# Reshaping a nanobody against an HTH cro/C1-type protein

A tyrosine stands on one helix of this site, with small alanines just beyond it and a basic patch of arginines and a histidine on another helix nearby. The target is an HTH cro/C1-type domain-containing protein from Actinomycetaceae, possibly just one domain of it, and the binder is a nanobody of 113 residues.

Target sequence: MECSAAELILSKTLARHIRRRREELHKSQEQVALDAGIDRNHYQVIESGRSDRRSNNPLNPQLFTLVKIANALEWSAIDLLAEPLAYYQAASAGNTSTAVPTLPARRQPPR

Starting nanobody: QVQLQESGGGLVQPGGSLRLSCAASGTTLADRGVGWYRQAPGKERELVASIIEEDLIVYAESVEGRFTISRDNVKNTLYLQMNSLKPEDTAMYYCRDYWTQSWGQGTQVTVSS

This is the structural model for those sequences.
């Protein structure tokens, strides 16, 4: 069955935000994996945006894995998921009712 | 006043190509989320391609390898290059700025023998 483009957006955005936050904290992948209590190779796959090395299935980590990673990144799980979920909801808007997600503002666009 | 204006649609034979444009005013398309959607008669609108943040590109599986999304931040314009067009690509195509949640009016693409 087709994996949706919205699921790809969520998985890739989540992986990117994990990586960028780790880099902001000046931590290696090994250091974050250790802090989160997860396997180093599993962490590397998570930052690639996939669910495992053998498939192109989008990243879909278990809830407690997300919480552990978020805490290792000095974030709550809500901090980690807010923008990726906003993009996911925006990408899905043509498939559902009039509910339209609002993306968090990081900064105003340039004129 | 935010305005998104699509253009470049038309009638084309299978295997052909079209390039869609979406010119934006009243907002900027840089560094946010933008995308192309399409809606065929009797179907729900579906995502075709997106650029997230500055450079994260995602395609629907049905168009990957055939369509290319790009953005020109100087011209404030979003593009969709559509190659190897198939009859199932027939739809009204819309651009969307995720930051303002704005839609364009759409441009029709018809792929028919």
């Amino acid at each position: 069955m087709e994996c949706s483009a919205a699921e790809l957006i969520l998985s890739k955005t989540l992986a990117r935000h994990i990586r960028r936050r780790r880099e902001e904290l000046h931590k290696s992948q090994e250091q974050v994996a250790l802090d989160a209590g997860i396997d180093r190779n599993h962490y590397q796959v998570i930052e690639s945006g996939r669910s495992d090395r053998r498939s192109n299935n989008p990243l879909n980590p278990q809830l407690f894995t997300l919480v552990k990673i978020a805490n290792a990144l000095e974030w709550s799980a809500i901090d980690l998921l807010a923008e990726p979920l906003a993009y996911y909801q925006a990408a899905s808007a043509g498939n559902t009712s009039t509910a339209v997600p609002t993306l968090p503002a990081r900064r105003q666009p340039p004129r | 006043q935010v305005q998104l204006q699509e253009s470049g649609g038309g009638l084309v034979q299978p295997g052909g190509s079209l390039r869609l444009s979406c010119a934006a005013s009243g907002t900027t398309l840089a560094d946010r989320g933008v995308g192309w959607y399409r809606q065929a008669p009797g179907k729900e609108r579906e995502l075709v391609a997106s650029i997230i943040e500055e450079d994260l590109i995602v395609y629907a599986e049905s168009v990957e390898g055939r369509f290319t999304i790009s953005r020109d931040n100087v011209k404030n314009t979003l593009y969709l290059q559509m190659n190897s067009l198939k009859p199932e690509d027939t739809a009204m195509y819309y651009c969307r700025d995720y930051w303002t949640q704005s839609w364009g009016q759409g441009t029709q693409v018809t792929v028919s023998s």

Every structure and outcome here was computed, and none has been tested at the bench. Residues are numbered sequentially along each chain, not by an antibody scheme.

In the starting model, the binder's CDR2 ran across the target's helices. Its acidic Glu53, Glu54 and Asp55 faced the target's Arg16 and Arg20, while its Ile52, Leu56 and Val58 covered a surface extending from the target's Ala5 to that tyrosine, Tyr87. The binder's framework Tyr37 and CDR3 Arg96 hydrogen-bonded to the target backbone around Ala90. A script chose the substitutions, applying each set to the best design so far.

## Trial 1: R32W+Y59G+Y98L

R32W+Y59G+Y98L was classed as affinity-reducing in the prediction. The binder's Arg32 (CDR1) and Tyr59 (CDR2) had only grazed the target, whereas Tyr98 (CDR3) had rested on the target's Ala90 and Leu103. The variant could not be placed reliably, so its contacts are unknown. Leucine may have been a poor replacement for a flat ring, but the other substitutions could equally be responsible.

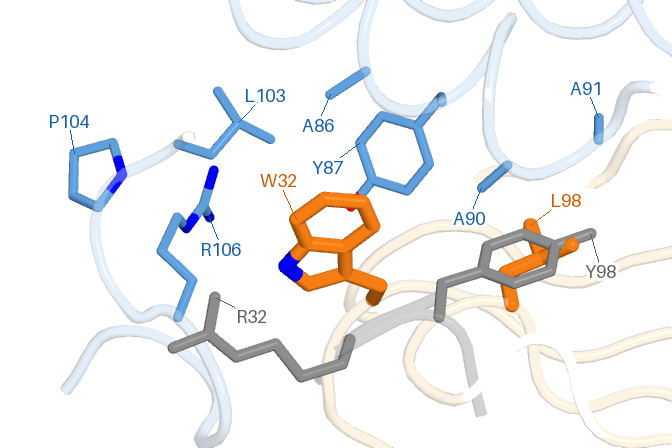
R32W and Y98L near the target's Tyr87, Ala90, Leu103 and Arg106, with old side chains gray, new ones orange and target residues blue. The close-ups each come from a single predicted structure, whose polar contacts are dashed; some don't hold up in repeat predictions, and the text doesn't count them.

## Trial 2: S50G+Y59F

In our computational screen, S50G+Y59F was predicted to weaken binding greatly. Both positions lie in CDR2, where Ser50 had brushed the target's Ile9 and Tyr59 its Ala5 and Leu8. No dependable pose emerged, and such light contacts do not explain so large a loss.

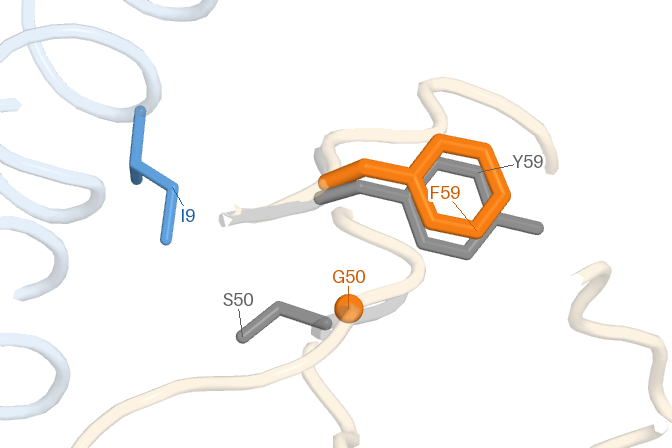
Y59F and S50G, shown with the target's Ile9.

## Trial 3: S50P+D55G

Relative to the best design so far, S50P+D55G made the predicted interaction much weaker. The binder's Asp55, in CDR2, had formed a salt bridge with the target's Arg16, which glycine cannot do. Proline at 50 also removed a backbone NH and may have distorted the strand. With no trustworthy model of the complex, both explanations remained open.

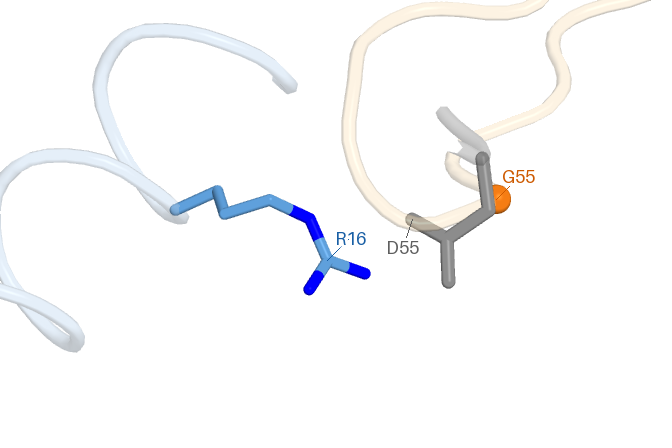
D55G beside the target's Arg16.

## Trial 4: L56Y+Q101N

Predicted binding under L56Y+Q101N was severely impaired. The binder's Leu56 had lain against the target's Lys12 and Arg16, whose long aliphatic stems can suit a nonpolar partner. Gln101, in CDR3, had hydrogen-bonded to the target's Thr102 and Pro101 backbone. The variant found no convincing pose; tyrosine may have been too bulky, or asparagine too short.

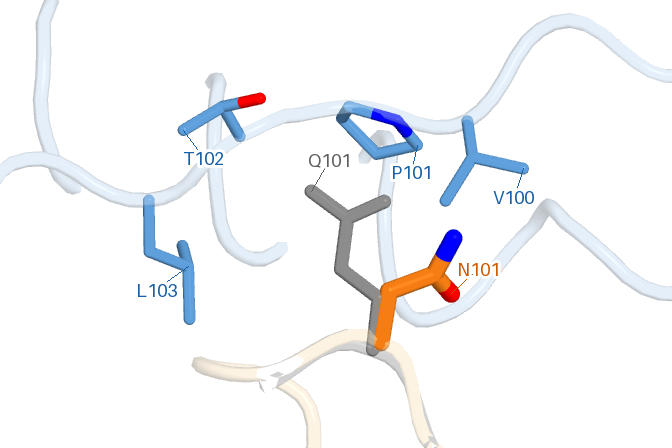
Q101N, laid onto the earlier design's pose, with the target's Val100, Pro101, Thr102 and Leu103.

## Trial 5: S50I+E53Q+E54W

The prediction classed S50I+E53Q+E54W as strongly affinity-reducing. The binder's Glu53 had bridged to the target's Arg16 and Arg20 and hydrogen-bonded to His17, while Glu54 had also paired with Arg20. The variant, whose placement was uncertain, lacked both charges and carried extra bulk at 50. Poorer charge complementarity is a plausible cause.

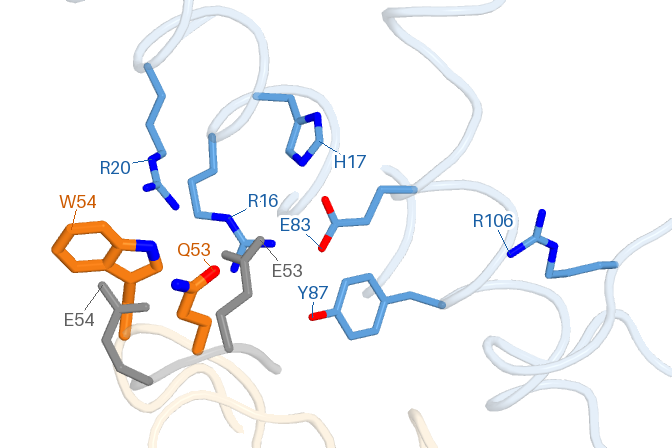
E53Q and E54W among the target's Arg16, His17, Arg20, Glu83 and Tyr87.

## Trial 6: T28V+Y59D

T28V+Y59D was predicted to leave binding essentially unchanged. The binder's position 28, in CDR1, made no persistent contact as either threonine or valine. Asp59 still skimmed the target's Leu8, though no longer Ala5, and the binder's Leu56 picked up the target's Thr13. The ring at 59 therefore seemed dispensable. The starting design remained the best so far.

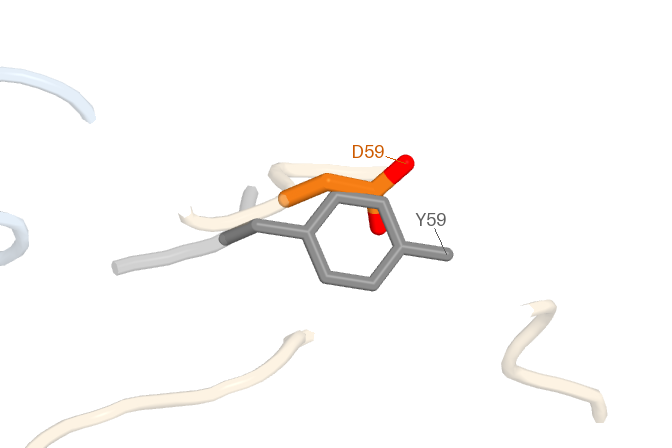
Y59D, with no target residue near enough to be drawn.

## Trial 7: E53S+Q101V

Compared with the best design so far, E53S+Q101V gave a far weaker modelled interaction, and no reliable pose. Serine has neither the charge nor the reach that the binder's Glu53 had used at the target's Arg16 and Arg20. Valine likewise cannot reproduce the side-chain hydrogen bonding of the binder's Gln101. Either loss could have mattered.

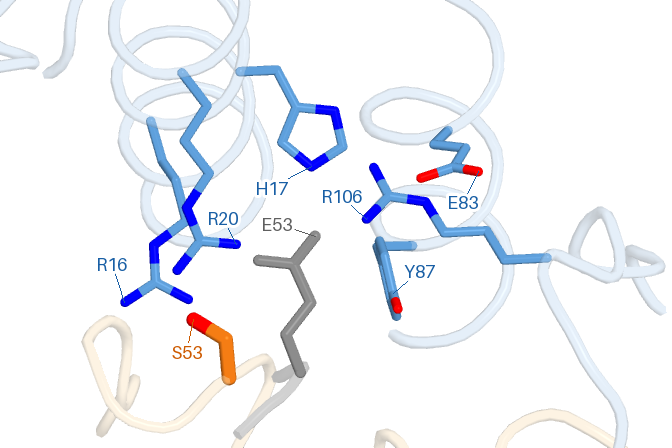
E53S, laid onto the earlier design's pose, facing the target's Arg16, His17, Arg20 and Tyr87.

## Trial 8: T28I+L56Q+Y59H

Under T28I+L56Q+Y59H, computed binding was badly impaired. The complex could not be modelled with confidence. Since the binder's positions 28 and 59 had tolerated other substitutions in trial 6, suspicion falls on Gln56, which put a polar amide where leucine had covered the target's Lys12 and Arg16. That substitution was not tested alone, however.

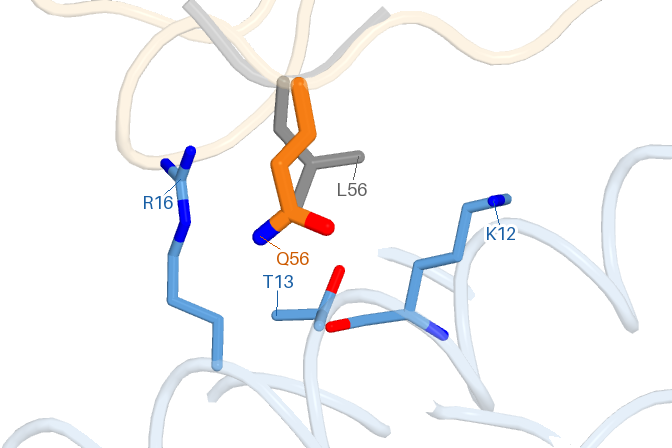
L56Q, laid onto the earlier design's pose, by the target's Lys12, Thr13 and Arg16.

## Trial 9: E53N+Y98F

E53N+Y98F fell into the strongly affinity-reducing class of predictions. Asparagine is shorter than the binder's Glu53 and neutral, so it could not keep the salt bridges to the target's Arg16 and Arg20. Phenylalanine at 98 removed only a hydroxyl from the ring that had met the target's Ala90. The lost charge looks the likelier cause, although there was no credible pose to inspect.

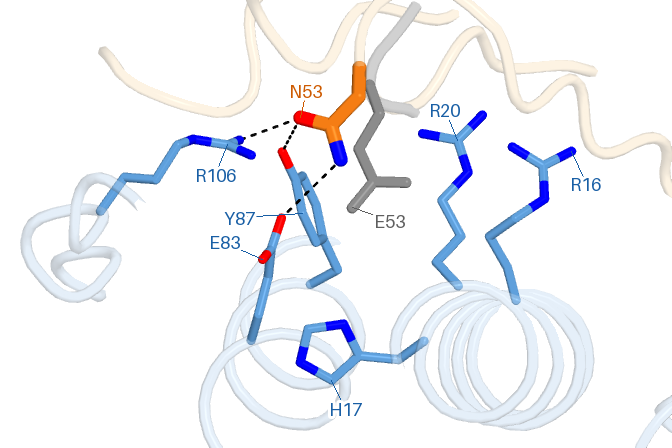
E53N with the target's Arg16, His17, Arg20, Glu83 and Tyr87.

## Trial 10: R32D+L56E+V58Y

Our screen predicted that R32D+L56E+V58Y would weaken binding sharply, and the variant had no well-defined placement. The binder's Val58, in CDR2, had nestled against the target's Ala5, Leu8 and Ile9, where tyrosine may not fit. Glu56 might seem a natural partner for the target's Lys12 and Arg16, but it sacrificed leucine's nonpolar surface. The charge reversal at 32 further clouded the cause.

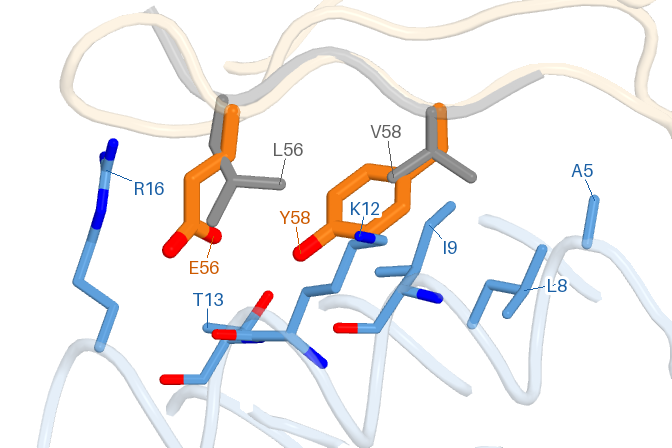
V58Y and L56E, laid onto the earlier design's pose, against the target's Ala5, Leu8, Ile9, Lys12 and Arg16.

## Trial 11: D31Y+S50D

Against the best design so far, D31Y+S50D made the predicted interaction weaker. The binder's Asp31, in CDR1, had no lasting contact, and Ser50 had just reached the target's Ile9. A carboxylate beside that hydrophobic residue could be costly to desolvate, though the pose was too uncertain to check this.

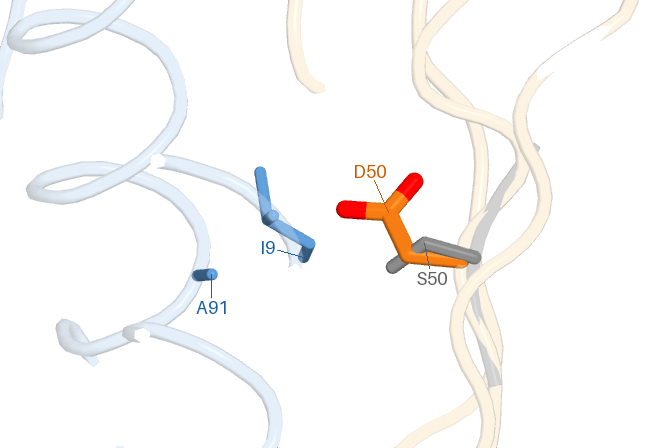
S50D, laid onto the earlier design's pose, near the target's Ile9 and Ala91.

## Trial 12: G33W+Y59I+Q101P

Modelled binding under G33W+Y59I+Q101P was impaired. In CDR1, Gly33 had hardly met the target's Tyr87, whereas Trp33 pressed against Ile9, Tyr87, Ala90 and Ala91. The binder's Ile59 remained peripheral, and its Pro101 lost the contacts glutamine had made.

The binder also shifted. Its Glu53 exchanged a hydrogen bond to the target's His17 for one to Tyr87, Ile52 left the target's Ile9, and Tyr37 lost its bond to the Ala91 backbone. New contacts from Ile52 to the target's Arg16 and from Leu56 to Thr13 evidently did not compensate. The indole may have gained its packing by displacing its neighbours.

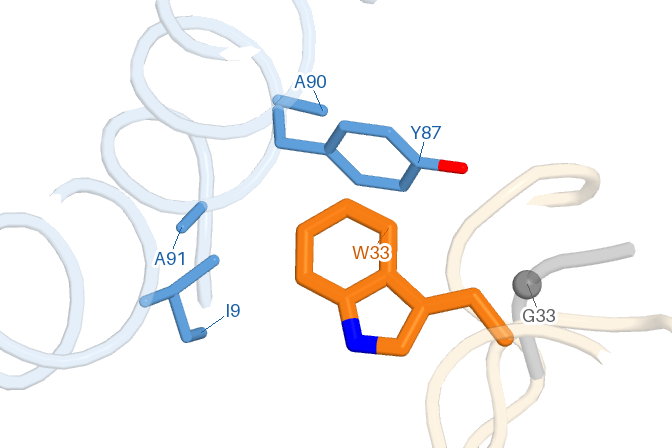
G33W amid the target's Ile9, Tyr87, Ala90 and Ala91.

## Trial 13: I52L+W99Y

The computed classification of I52L+W99Y was strongly affinity-reducing. The binder's Ile52, in CDR2, had contacted both Ile9 and Tyr87 of the target, while Trp99, in CDR3, had only glanced off Leu103 and Ala105. No secure pose was obtained. Leucine is as hydrophobic as isoleucine but branches differently, so shape may matter at 52.

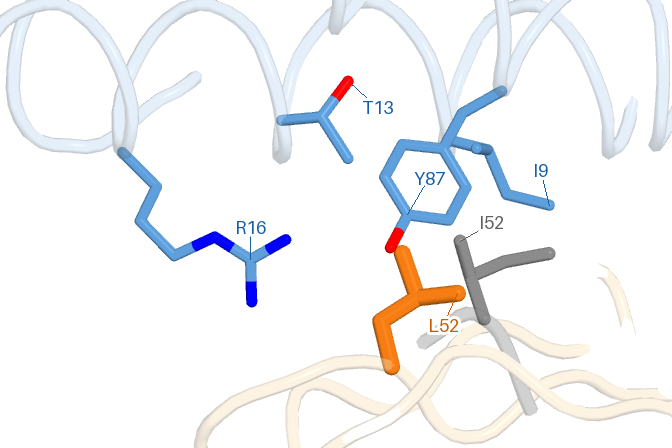
I52L with the target's Ile9, Thr13, Arg16 and Tyr87.

## Trial 14: G33S+Y98F+W99Y

In the screen, G33S+Y98F+W99Y was predicted to strengthen binding. The binder's Ser33 sat against the target's Tyr87 and hydrogen-bonded to it, which glycine had not. Phe98 kept the target's Ala90 and traded Leu103 for Tyr87, while Tyr99 lightly touched Tyr87 and Val100. The binder gave up the bond from Tyr37 to the Ala91 backbone, along with packing from Leu47 on Ala5 and Gln101 on Val100.

Closer enclosure of the target's Tyr87 may explain the gain, though no single substitution can be credited. All three were carried forward. The presence of Y98F and W99Y here also points toward E53N and I52L as the problems in trials 9 and 13.

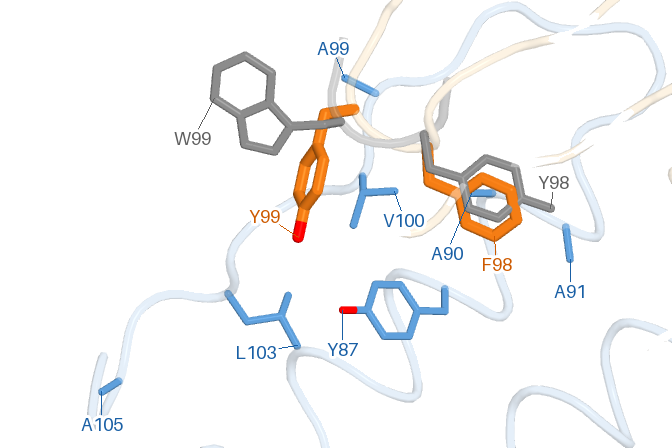
Y98F and W99Y near the target's Tyr87, Ala90, Val100 and Leu103.

## Trial 15: E54W+L56E+S102Q

Relative to the best design so far, now that of trial 14, E54W+L56E+S102Q made the computed interaction much weaker. Tryptophan removed the charge with which the binder's Glu54 had engaged the target's Arg20, and glutamate again replaced the nonpolar Leu56. The binder's Ser102, in CDR3, had made no regular contact, so the CDR2 changes are the likelier causes. The variant's position on the target was unresolved.

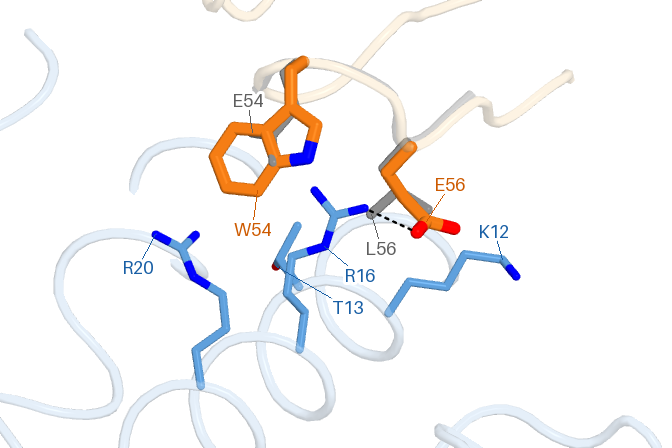
L56E and E54W by the target's Lys12, Thr13, Arg16 and Arg20.

## Trial 16: S33P+D55G+Y99V

Predicted binding under S33P+D55G+Y99V was greatly impaired. The binder's Pro33 still lay on the target's Tyr87 but made no hydrogen bond, Phe98 lost that ring, and Val99 only brushed the target's Leu103. Gly55 replaced the salt bridge to the target's Arg16 with a backbone hydrogen bond, and Glu54 likewise bonded to Arg16 through backbone while losing its bridge to Arg20. Some framework contacts returned, but they apparently could not offset weaker charge pairing and a looser hold on Tyr87.

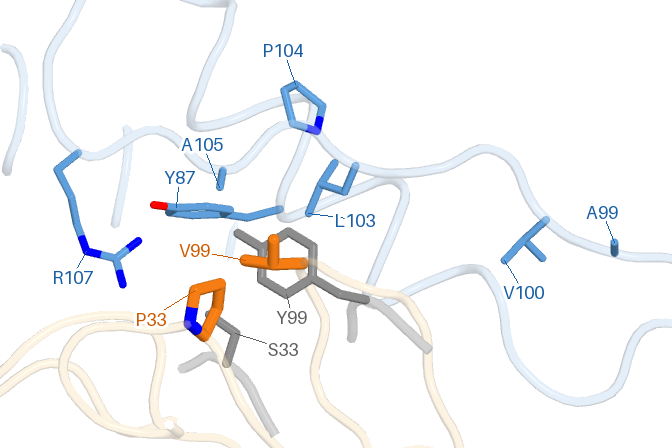
Y99V and S33P with the target's Tyr87, Val100, Leu103 and Ala105.

## Trial 17: L56M+Y99R

L56M+Y99R was classed as affinity-enhancing by the prediction. The binder's Met56 covered the target's Lys12 and Arg16 as leucine had, remaining nonpolar but more flexible. Arg99 replaced a marginal tyrosine contact with a salt bridge to the target's Glu83. The binder's Phe98 also reached the target's Ala91, and Arg96 hydrogen-bonded to the Ala90 backbone.

The new ion pair is an attractive explanation, particularly as the target's Glu83 lay near the like-charged Glu53 of the binder, but methionine may have contributed too. Both substitutions were carried forward.

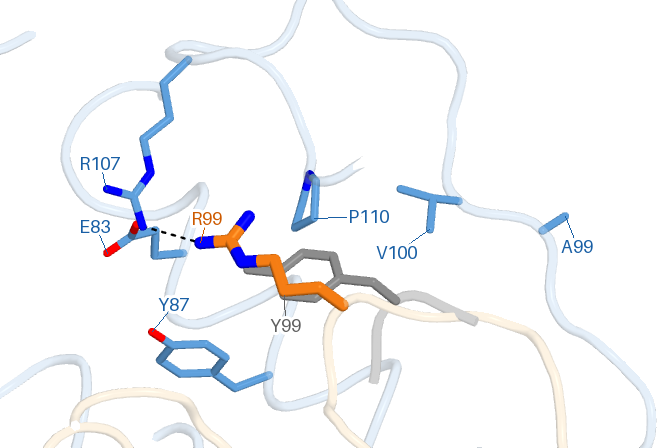
Y99R with the target's Glu83, Tyr87, Val100 and Arg107.

## Trial 18: R32Y+I52D+E54G

Our screen predicted that R32Y+I52D+E54G would bind far more weakly than the design from trial 17. Aspartate introduced a charge where the binder's Ile52 had met the target's Ile9 and Tyr87, and glycine removed Glu54's pairing with Arg20. The binder's Arg32 had no stable contact to lose. Either CDR2 change could account for the result, but no reliable pose was available.

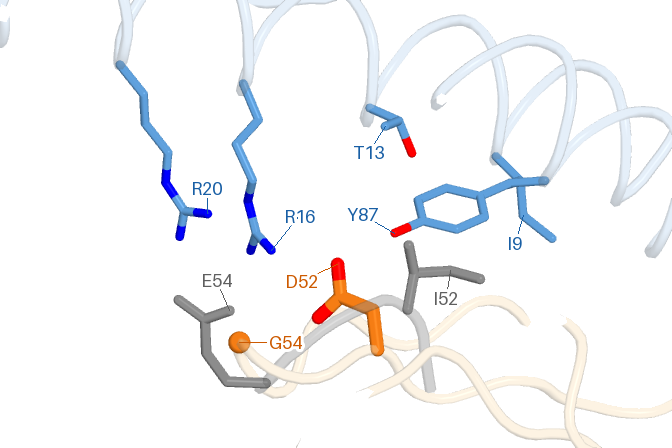
I52D and E54G, laid onto the earlier design's pose, near the target's Ile9, Arg16, Arg20 and Tyr87.

## Trial 19: Y59R+F98R

Compared with the best design so far, Y59R+F98R made the predicted interaction much weaker and left the pose in doubt. The binder's Tyr59 had scarcely reached the target's Ala5, whereas Phe98 had spread over Tyr87, Ala90 and Ala91. A charged guanidinium probably suited that largely nonpolar surface poorly, though an effect of Arg59 cannot be excluded.

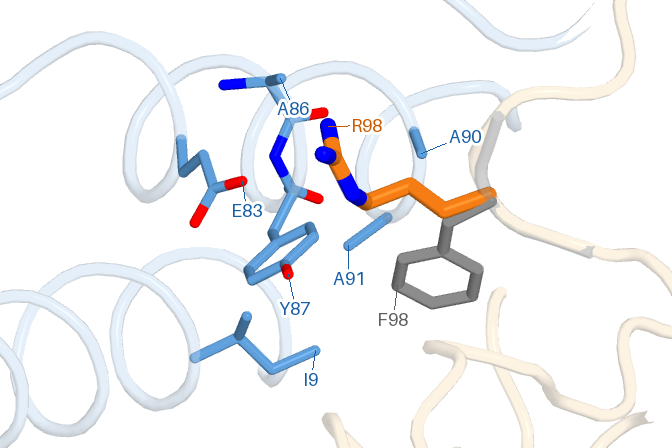
F98R, laid onto the earlier design's pose, by the target's Glu83, Tyr87, Ala90 and Ala91.

## The final design and what the target wants

The best design overall came from trial 17 and differed from the start by G33S+L56M+Y98F+W99R. It was predicted to bind far better than the starting nanobody, with moderate confidence in the modelled interface.

Final nanobody: QVQLQESGGGLVQPGGSLRLSCAASGTTLADRSVGWYRQAPGKERELVASIIEEDMIVYAESVEGRFTISRDNVKNTLYLQMNSLKPEDTAMYYCRDFRTQSWGQGTQVTVSS

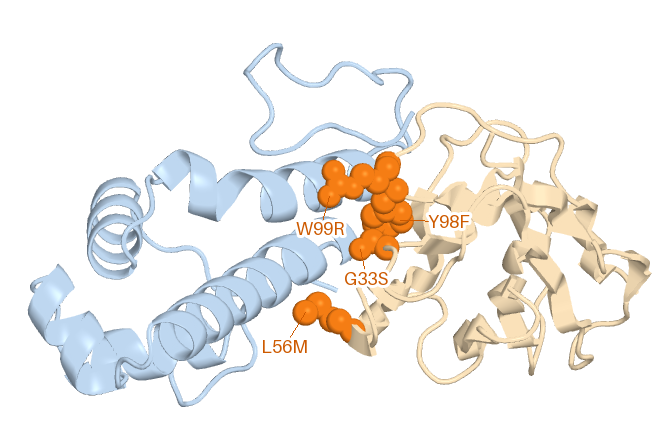
The whole final complex, with the target pale blue, the binder pale orange and side chains that differ from the start as orange spheres.

The predictions favored acidic side chains at the binder's positions 53, 54 and 55, facing the target's Arg16 and Arg20, and arginine at 99, facing Glu83. Around the target's Tyr87 they favored a small serine at 33, isoleucine at 52 and phenylalanine at 98. In the final model, Ser33 kept its packing on that ring, while the hydrogen bond to Tyr87 came from Glu53. Methionine or leucine at 56 suited the target's Lys12 and Arg16, and valine at 58 suited Ala5, Leu8 and Ile9. The binder's Tyr37, Arg45, Leu47 and Arg96 supported the stretch from Ala90 to Gly94 but were never varied.

Because substitutions always came in groups, the warnings are inferences. The predictions disfavored designs that removed a CDR2 acidic residue, replaced Ile52 or Ser50, put a polar or aromatic residue at 56, added a large ring at 33 or 58, or lost the ring at 98. Above all, they favored keeping the acidic loop against the target's arginines and close-fitting side chains around its Tyr87.